# A nanobody against a bacterial TPR domain

The target was a bacterial MalT-like TPR region domain-containing protein, possibly a single domain of it, with the sequence: MARNNAERFYTPELYRLKGELLLQSNMVSTEEAEVCFRQALEIARKQQAKSLELRAALSVARLWQLQGKQEAARQILVATYRWFTEGFATLDLQDARALLEVLQ

The starting binder was a nanobody of 125 residues: QVQLVESGGGSVQAGGSLRLSCVASGDTFSIALYGWFRQAPGKEREGVAALFTGRGGTYYADSVKGRFTVSLDNAKNTVYLQMNSLKPEDTALYYCAAITFKDLLDGKDPSFEYWGQGTQVTVSA

The site was mostly helical. Target residues from Phe9 to Leu22 presented aromatic and leucine side chains among charged ones, with target Leu52 and Arg55 alongside. The nanobody's CDR2 lay against target Phe9, Tyr10, Leu17 and Arg55, while CDR3 covered target Leu14 through Leu22.

All structures and effects on binding described here were a model's estimates, and none was measured. Residues are numbered sequentially along each chain, not by an antibody scheme. Substitutions were always in the binder, and each design was built on and compared with the template, the best design up to that point.

## The surface around target Leu17 and Lys18

With Lys108Glu in CDR3, predicted binding strength was higher than for the starting design. The lysine had only grazed target Tyr15 and Lys18. The glutamate formed a backbone hydrogen bond to Tyr15, and neighbouring binder Asp109 gained a salt bridge with target Arg8. Removing a positive charge near Lys18 plausibly eased repulsion and let the loop settle. This design became the template.

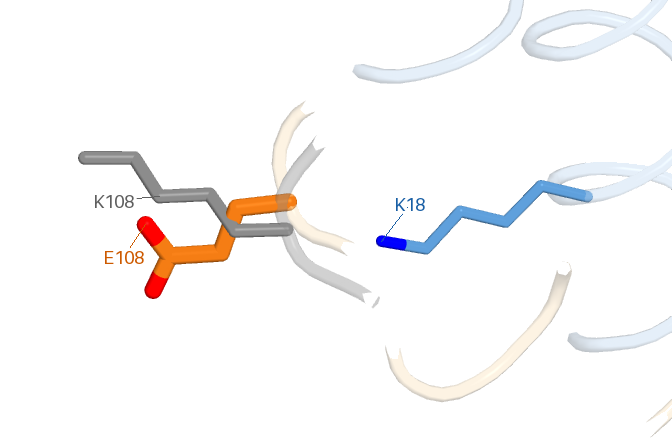
Lys108Glu is shown beside target Lys18, with the old side chain gray, the new one orange and the target blue. Throughout, dashed lines are the polar contacts of just the one model drawn; only those that persist from model to model count as bonds in the text.

Phe52Leu in CDR2 came paired with Phe101Val in CDR3, and the predicted call was reduced binding. The leucine still met target Leu17, but the valine scarcely reached target Leu21, against which Phe101 had rested. A new contact between binder Trp115 and target Glu7 apparently did not compensate for the smaller hydrophobic side chains.

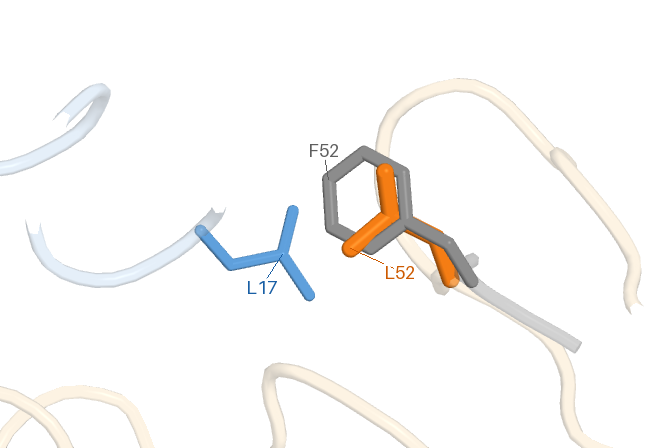
Phe52Leu is shown with target Leu17.

When Phe52Leu was introduced with Glu113Ala in CDR3, the computed verdict was severe impairment. Position 113 had no stable contact with the target in either form, and position 52 stayed against target Leu17. The losses lay elsewhere: binder Leu33 left Leu17, and the polar contacts recently gained by Glu108 and Asp109 disappeared.

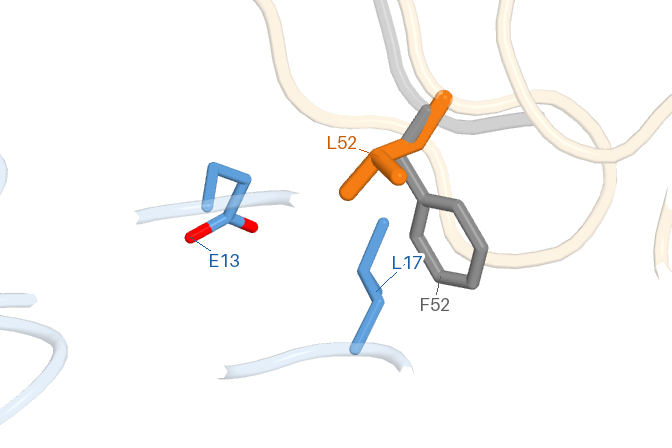
Phe52Leu is shown with target Glu13 and Leu17.

For Phe52Leu alone, modelled binding was greatly weakened. Contact with target Leu17 persisted, but binder Phe37 and Tyr59 lost target Phe9, and Thr58 lost its backbone hydrogen bond to target Arg55. In these surroundings the phenyl ring seemed to support the seating of CDR2, and its replacement could have accounted for both preceding setbacks.

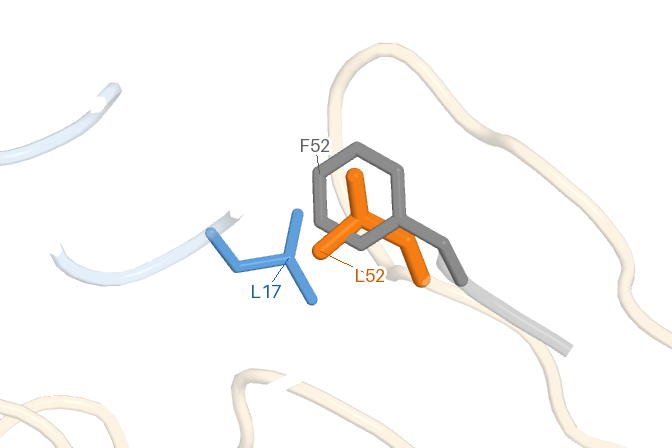
The single substitution Phe52Leu is shown against target Leu17.

## The loop beside target Tyr15

With Arg55Tyr in CDR2 and Asp109Asn in CDR3, the target was expected to be held far more weakly. The model could no longer place the nanobody reliably. Binder Arg55 had made no lasting contact, whereas Asp109 had paired with target Arg8 and hydrogen-bonded to target Tyr15. A neutral amide cannot form a salt bridge, which made Asp109Asn the likelier cause, although neither substitution was tested alone.

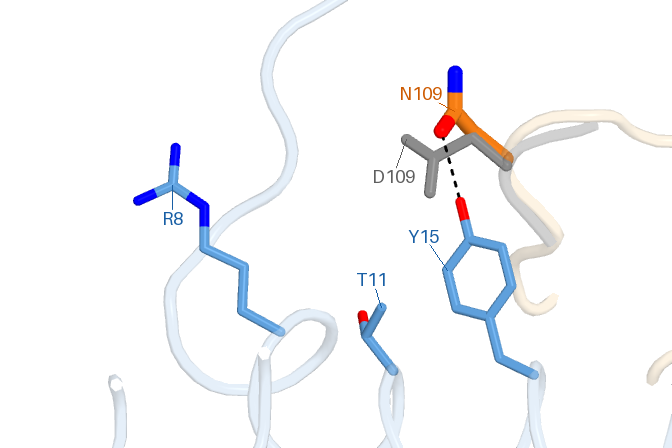
Asp109Asn is shown with target Arg8, Thr11 and Tyr15.

The Pro110Ile design seemed, by prediction, to bind much more weakly than the template. Proline had nestled against target Leu14 and Tyr15, and with isoleucine no dependable arrangement emerged. Since both residues are hydrophobic, the compact ring and its restraint on the CDR3 backbone were probably what mattered.

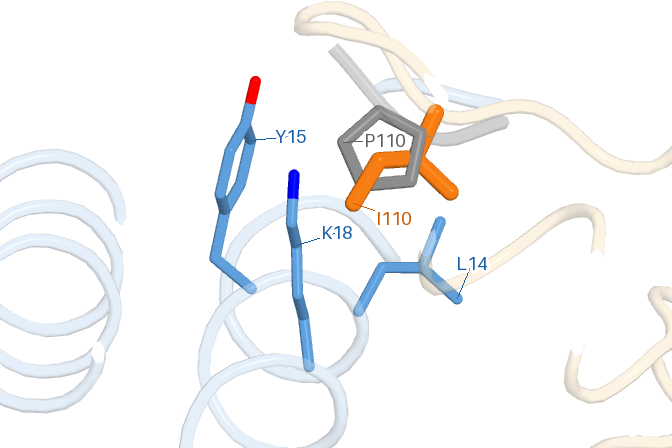
Pro110Ile is shown with target Leu14, Tyr15 and Lys18.

## The region around target Phe9 and Tyr10

For Tyr59Ile in CDR2, the predicted call was essentially no effect on binding. Isoleucine retained the tyrosine's contacts with target Phe9, Tyr10 and Leu52, and also reached target Glu13. Nearby, binder Leu33 and Ala50 lost Tyr10, Phe37 moved from Phe9 to Tyr10, and Ile99 met target Leu14. An aliphatic side chain could apparently serve here, but Tyr59 was kept.

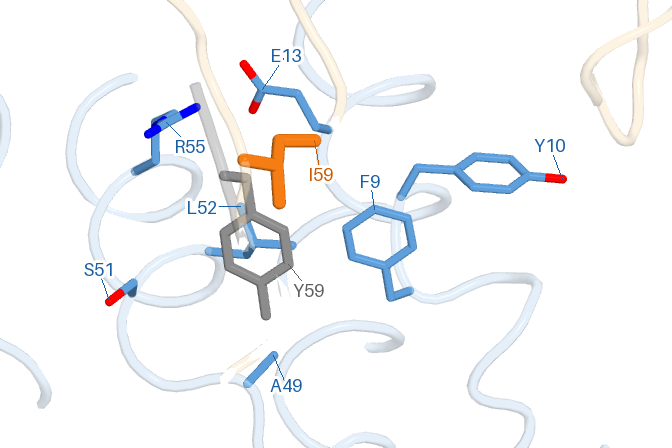
Tyr59Ile is shown among target residues including Phe9, Tyr10, Glu13 and Leu52.

When Leu33Ala in CDR1 was introduced together with Phe52Leu, the computed verdict was a large improvement. Leu33 had contacted target Tyr10, Leu14 and Leu17, whereas alanine only brushed the first two. Binder Leu52 now lay against target Tyr10 and Glu13 instead of Leu17. Binder Ala50 gained target Phe9, and the Gly57 backbone formed hydrogen bonds to target Tyr10 and Arg55.

The same Phe52Leu had been strongly unfavourable beside Leu33, so its effect depended on context. Trimming position 33 may have given the leucine room to move and CDR2 room to approach, though Leu33Ala was never examined alone. This design, which retained Glu108, became the template.

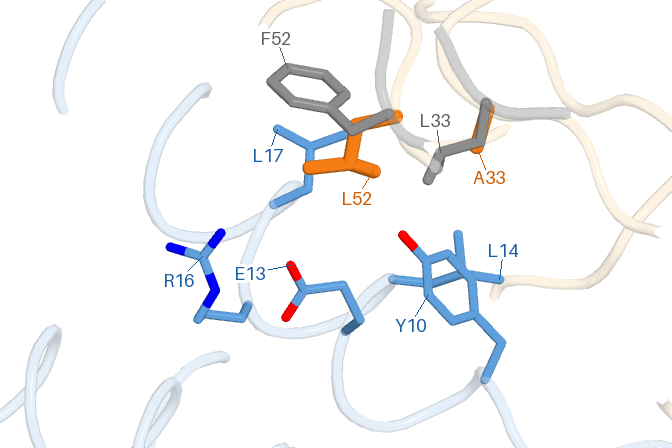
Phe52Leu and Leu33Ala are shown with target Tyr10, Glu13, Leu14, Arg16 and Leu17.

## The edges of CDR3

For Glu108Ala, modelled binding was about unchanged. The hydrogen bond to target Tyr15 survived, as suited an interaction made through the backbone. The earlier gain at this position therefore seemed to owe more to losing lysine than to acquiring a negative charge. Glu108 remained in the template.

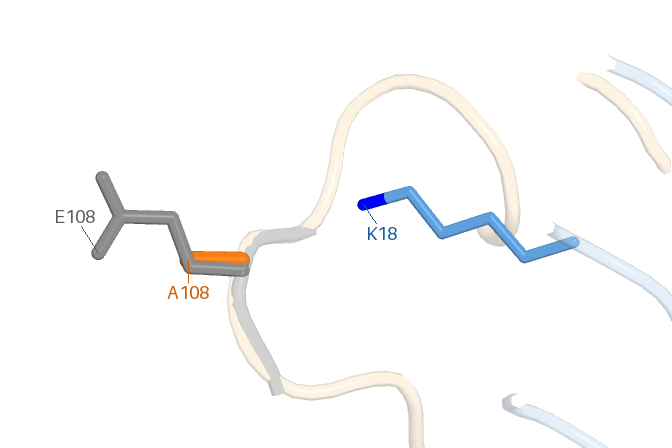
Glu108Ala is shown near target Lys18.

With Phe101Glu, the target was expected to be held about equally tightly. Glutamate still lay against target Leu21, presumably through its methylene groups, and binder Leu104 also made contact there. An aromatic ring appeared dispensable at this position, but the substitution offered no advantage and was not retained.

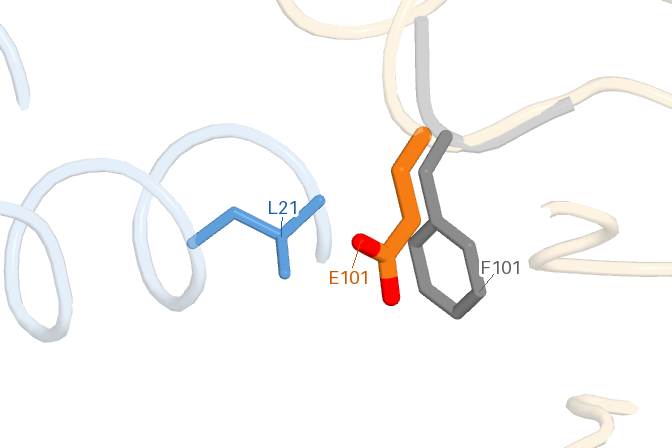
Phe101Glu is shown with target Leu21.

## CDR2 between target Tyr10 and Arg55

Predicted binding strength for Tyr59Trp was far below that of the template. Tryptophan touched the same target residues, Phe9, Tyr10 and Leu52, yet its neighbours came away. Binder Ala50 lost Phe9, binder Leu52 lost Tyr10, and framework Arg45 no longer lay against target Glu7. The larger ring system may have propped the surfaces apart.

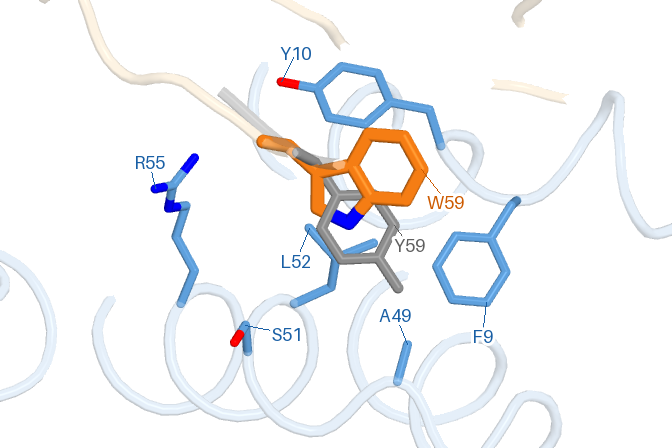
Tyr59Trp is shown among target residues including Phe9, Tyr10, Leu52 and Arg55.

Leu51Phe and Tyr59Phe, both in CDR2, drew a predicted call of sharply reduced binding. The nanobody shifted on the target. Position 51 lost its faint contact with target Tyr10, and Phe59 exchanged Tyr10 for target Glu13. Binder Leu52 also left Tyr10, while Phe37 and Ala50 left target Phe9. Added bulk at 51 could have displaced the loop, and the earlier tolerance of Ile59 argued against an essential hydroxyl, but the two effects could not be separated.

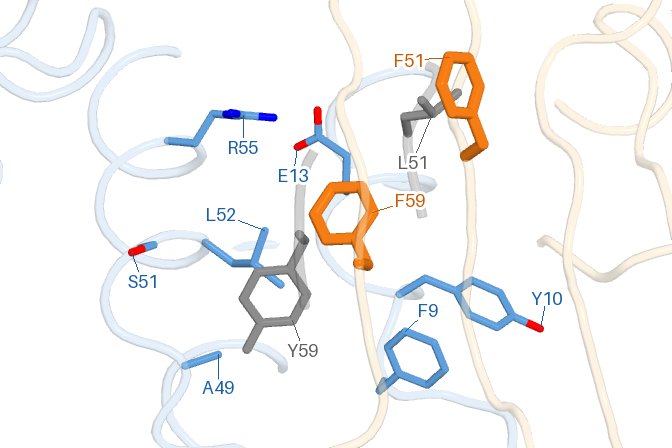
Tyr59Phe and Leu51Phe are shown with target residues including Phe9, Tyr10, Glu13 and Leu52.

When Thr58Glu was introduced, the computed verdict was no appreciable change. Both residues hydrogen-bonded to target Arg55 through the backbone, and glutamate formed no salt bridge with it. The side chain seemed to contribute little, and threonine stayed.

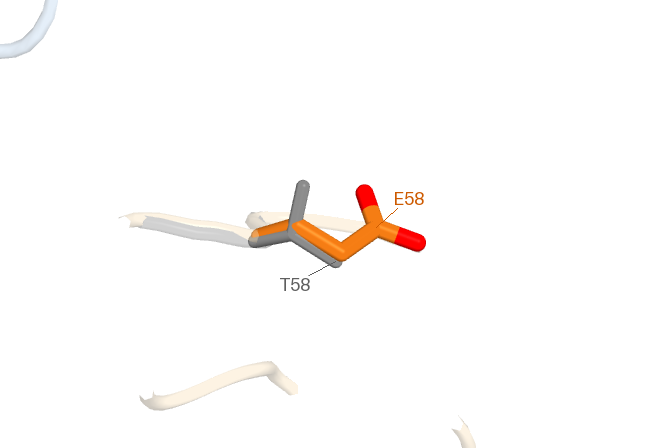
Thr58Glu is shown alone, as no target residue was close enough to be drawn.

For Leu51Met, modelled binding stayed close to that of the template. Methionine, like leucine, only skimmed target Tyr10. Binder Leu52 gained a backbone hydrogen bond to Tyr10 and Ile99 reached target Leu14, while Leu105 lost target Leu22 and Phe112 lost Leu14. These exchanges apparently balanced, and the template stood.

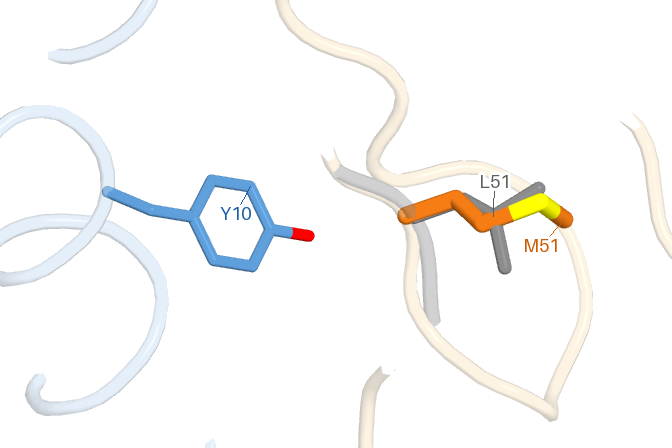
Leu51Met is shown with target Tyr10.

With Leu51Val and Glu108Tyr, the expected hold on the target was much the same. Valine remained at the fringe of target Tyr10, and tyrosine preserved the backbone hydrogen bond to target Tyr15. Added contacts from binder Ile99 to target Leu14 and from Leu104 to target Leu21 brought no evident benefit. Neither substitution was carried forward.

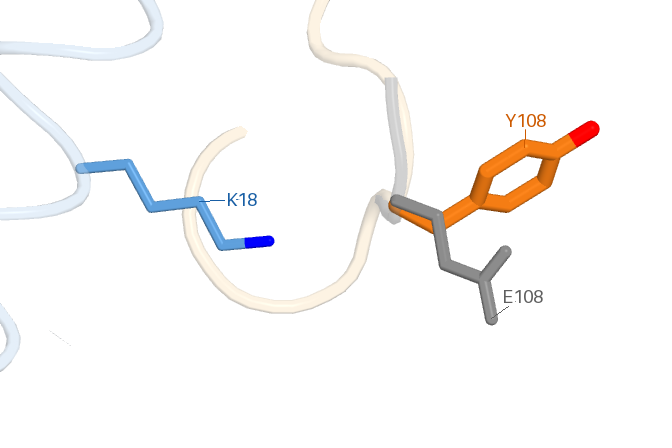
Glu108Tyr is shown near target Lys18.

## The leucine-rich face and its borders

Predicted binding strength for Leu104Trp in CDR3 fell far below that of the template. Leucine had fitted among target Leu14, Leu17 and Lys18, and with tryptophan the model found no convincing complex. The space on this helical face was probably too small for an indole.

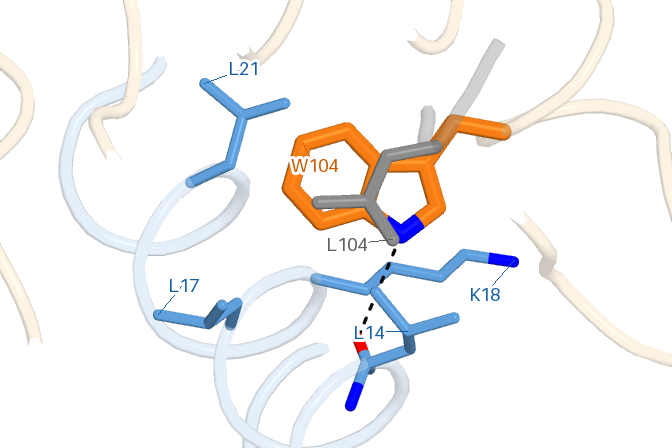
Leu104Trp is shown with target Leu14, Leu17, Lys18 and Leu21.

For Leu52Ala with Gly57Ser in CDR2, the predicted call was little or no effect. Alanine gave up the leucine's packing against target Tyr10 and Glu13, but made a backbone hydrogen bond to Tyr10 and touched target Leu17. Serine lost the glycine's hydrogen bonds to target Tyr10 and Arg55. Meanwhile the binder's own Arg55 formed a salt bridge with target Asp95, at the price of approaching the like-charged target Arg62. The loop seemed to have found an equivalent arrangement, and the template was kept.

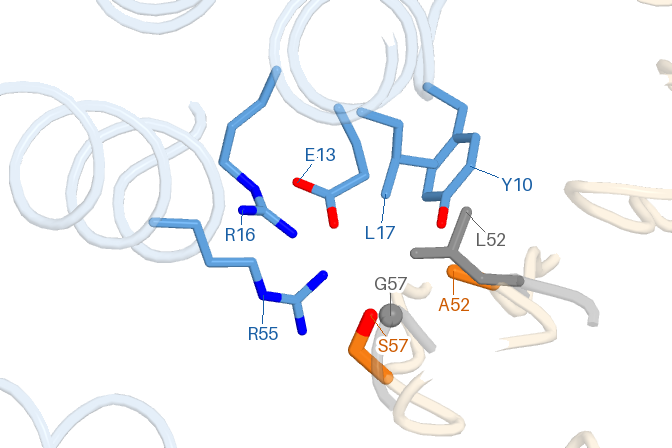
Leu52Ala and Gly57Ser are shown with target Tyr10, Glu13, Arg16, Leu17 and Arg55.

When Ile99Ala and Leu105Tyr were introduced into CDR3, the computed verdict was a heavy loss of binding. Ile99 had made only marginal contact with target Leu14, while Leu105 had covered target Leu21 and Leu22. The new design could not be positioned with any certainty. Tyrosine may have been too large for that patch, or alanine may have removed support from the loop.

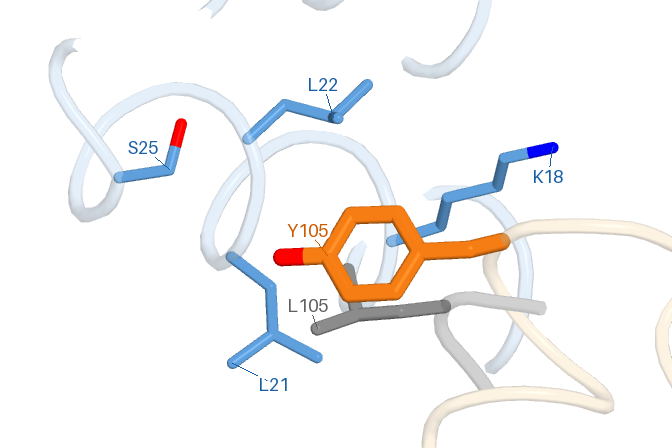
Leu105Tyr is shown with target Lys18, Leu21, Leu22 and Ser25.

For Leu104Ile with Glu108Leu, modelled binding was roughly level with the template. Isoleucine kept target Leu17 and Lys18 but lost Leu14, which binder Ile99 took up. Position 108 again retained its backbone hydrogen bond to target Tyr15. An aliphatic residue of the same size thus appeared acceptable at 104, though this design did not replace the template.

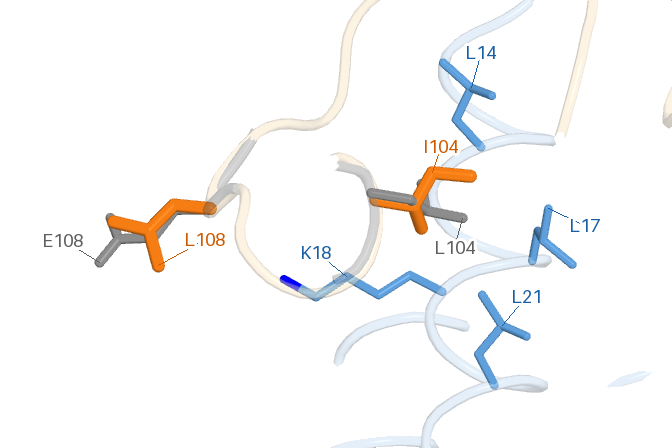
Leu104Ile and Glu108Leu are shown with target Leu14, Leu17, Lys18 and Leu21.

## The whole interface

The best design overall carried Leu33Ala, Phe52Leu and Lys108Glu. It was predicted to bind far better than the starting nanobody, through a confidently modelled interface. Its sequence was: QVQLVESGGGSVQAGGSLRLSCVASGDTFSIAAYGWFRQAPGKEREGVAALLTGRGGTYYADSVKGRFTVSLDNAKNTVYLQMNSLKPEDTALYYCAAITFKDLLDGEDPSFEYWGQGTQVTVSA

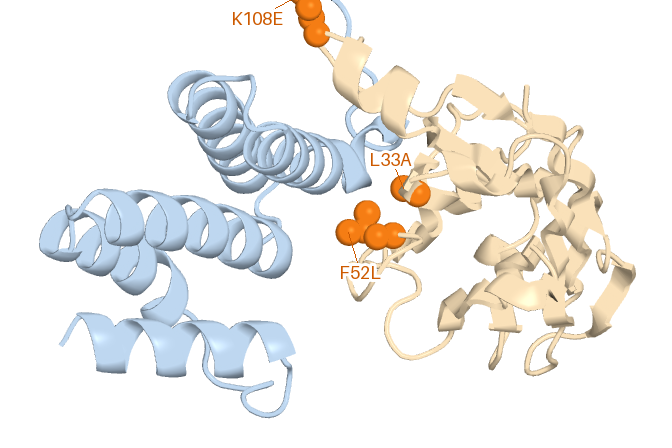
The final complex is shown with the target pale blue, the binder pale orange and the side chains that differ from the start as orange spheres.

The predictions favoured a close fit of CDR2 around target Phe9 and Tyr10, with a small residue at binder position 33 accompanying leucine at 52. Tyrosine or, on the earlier template, isoleucine served at 59, and aliphatic residues suited 51. The backbone at 57 and 58 engaged target Arg55, while framework Phe37, Arg45 and Gly47 met the target's N-terminal segment, including a salt bridge from Arg45 to Glu7.

In CDR3, they favoured leucine-sized side chains at 104 and 105 against the target's leucine-rich face, proline at 110 against target Leu14 and Tyr15, and aspartate at 109 facing target Arg8. The evidence for 105 and 109 came only from paired substitutions. Positions 58, 101 and 108 allowed more freedom. The predictions argued against lysine at 108, tryptophan at 59 or 104, replacing Pro110, and shrinking Phe52 while Leu33 remained.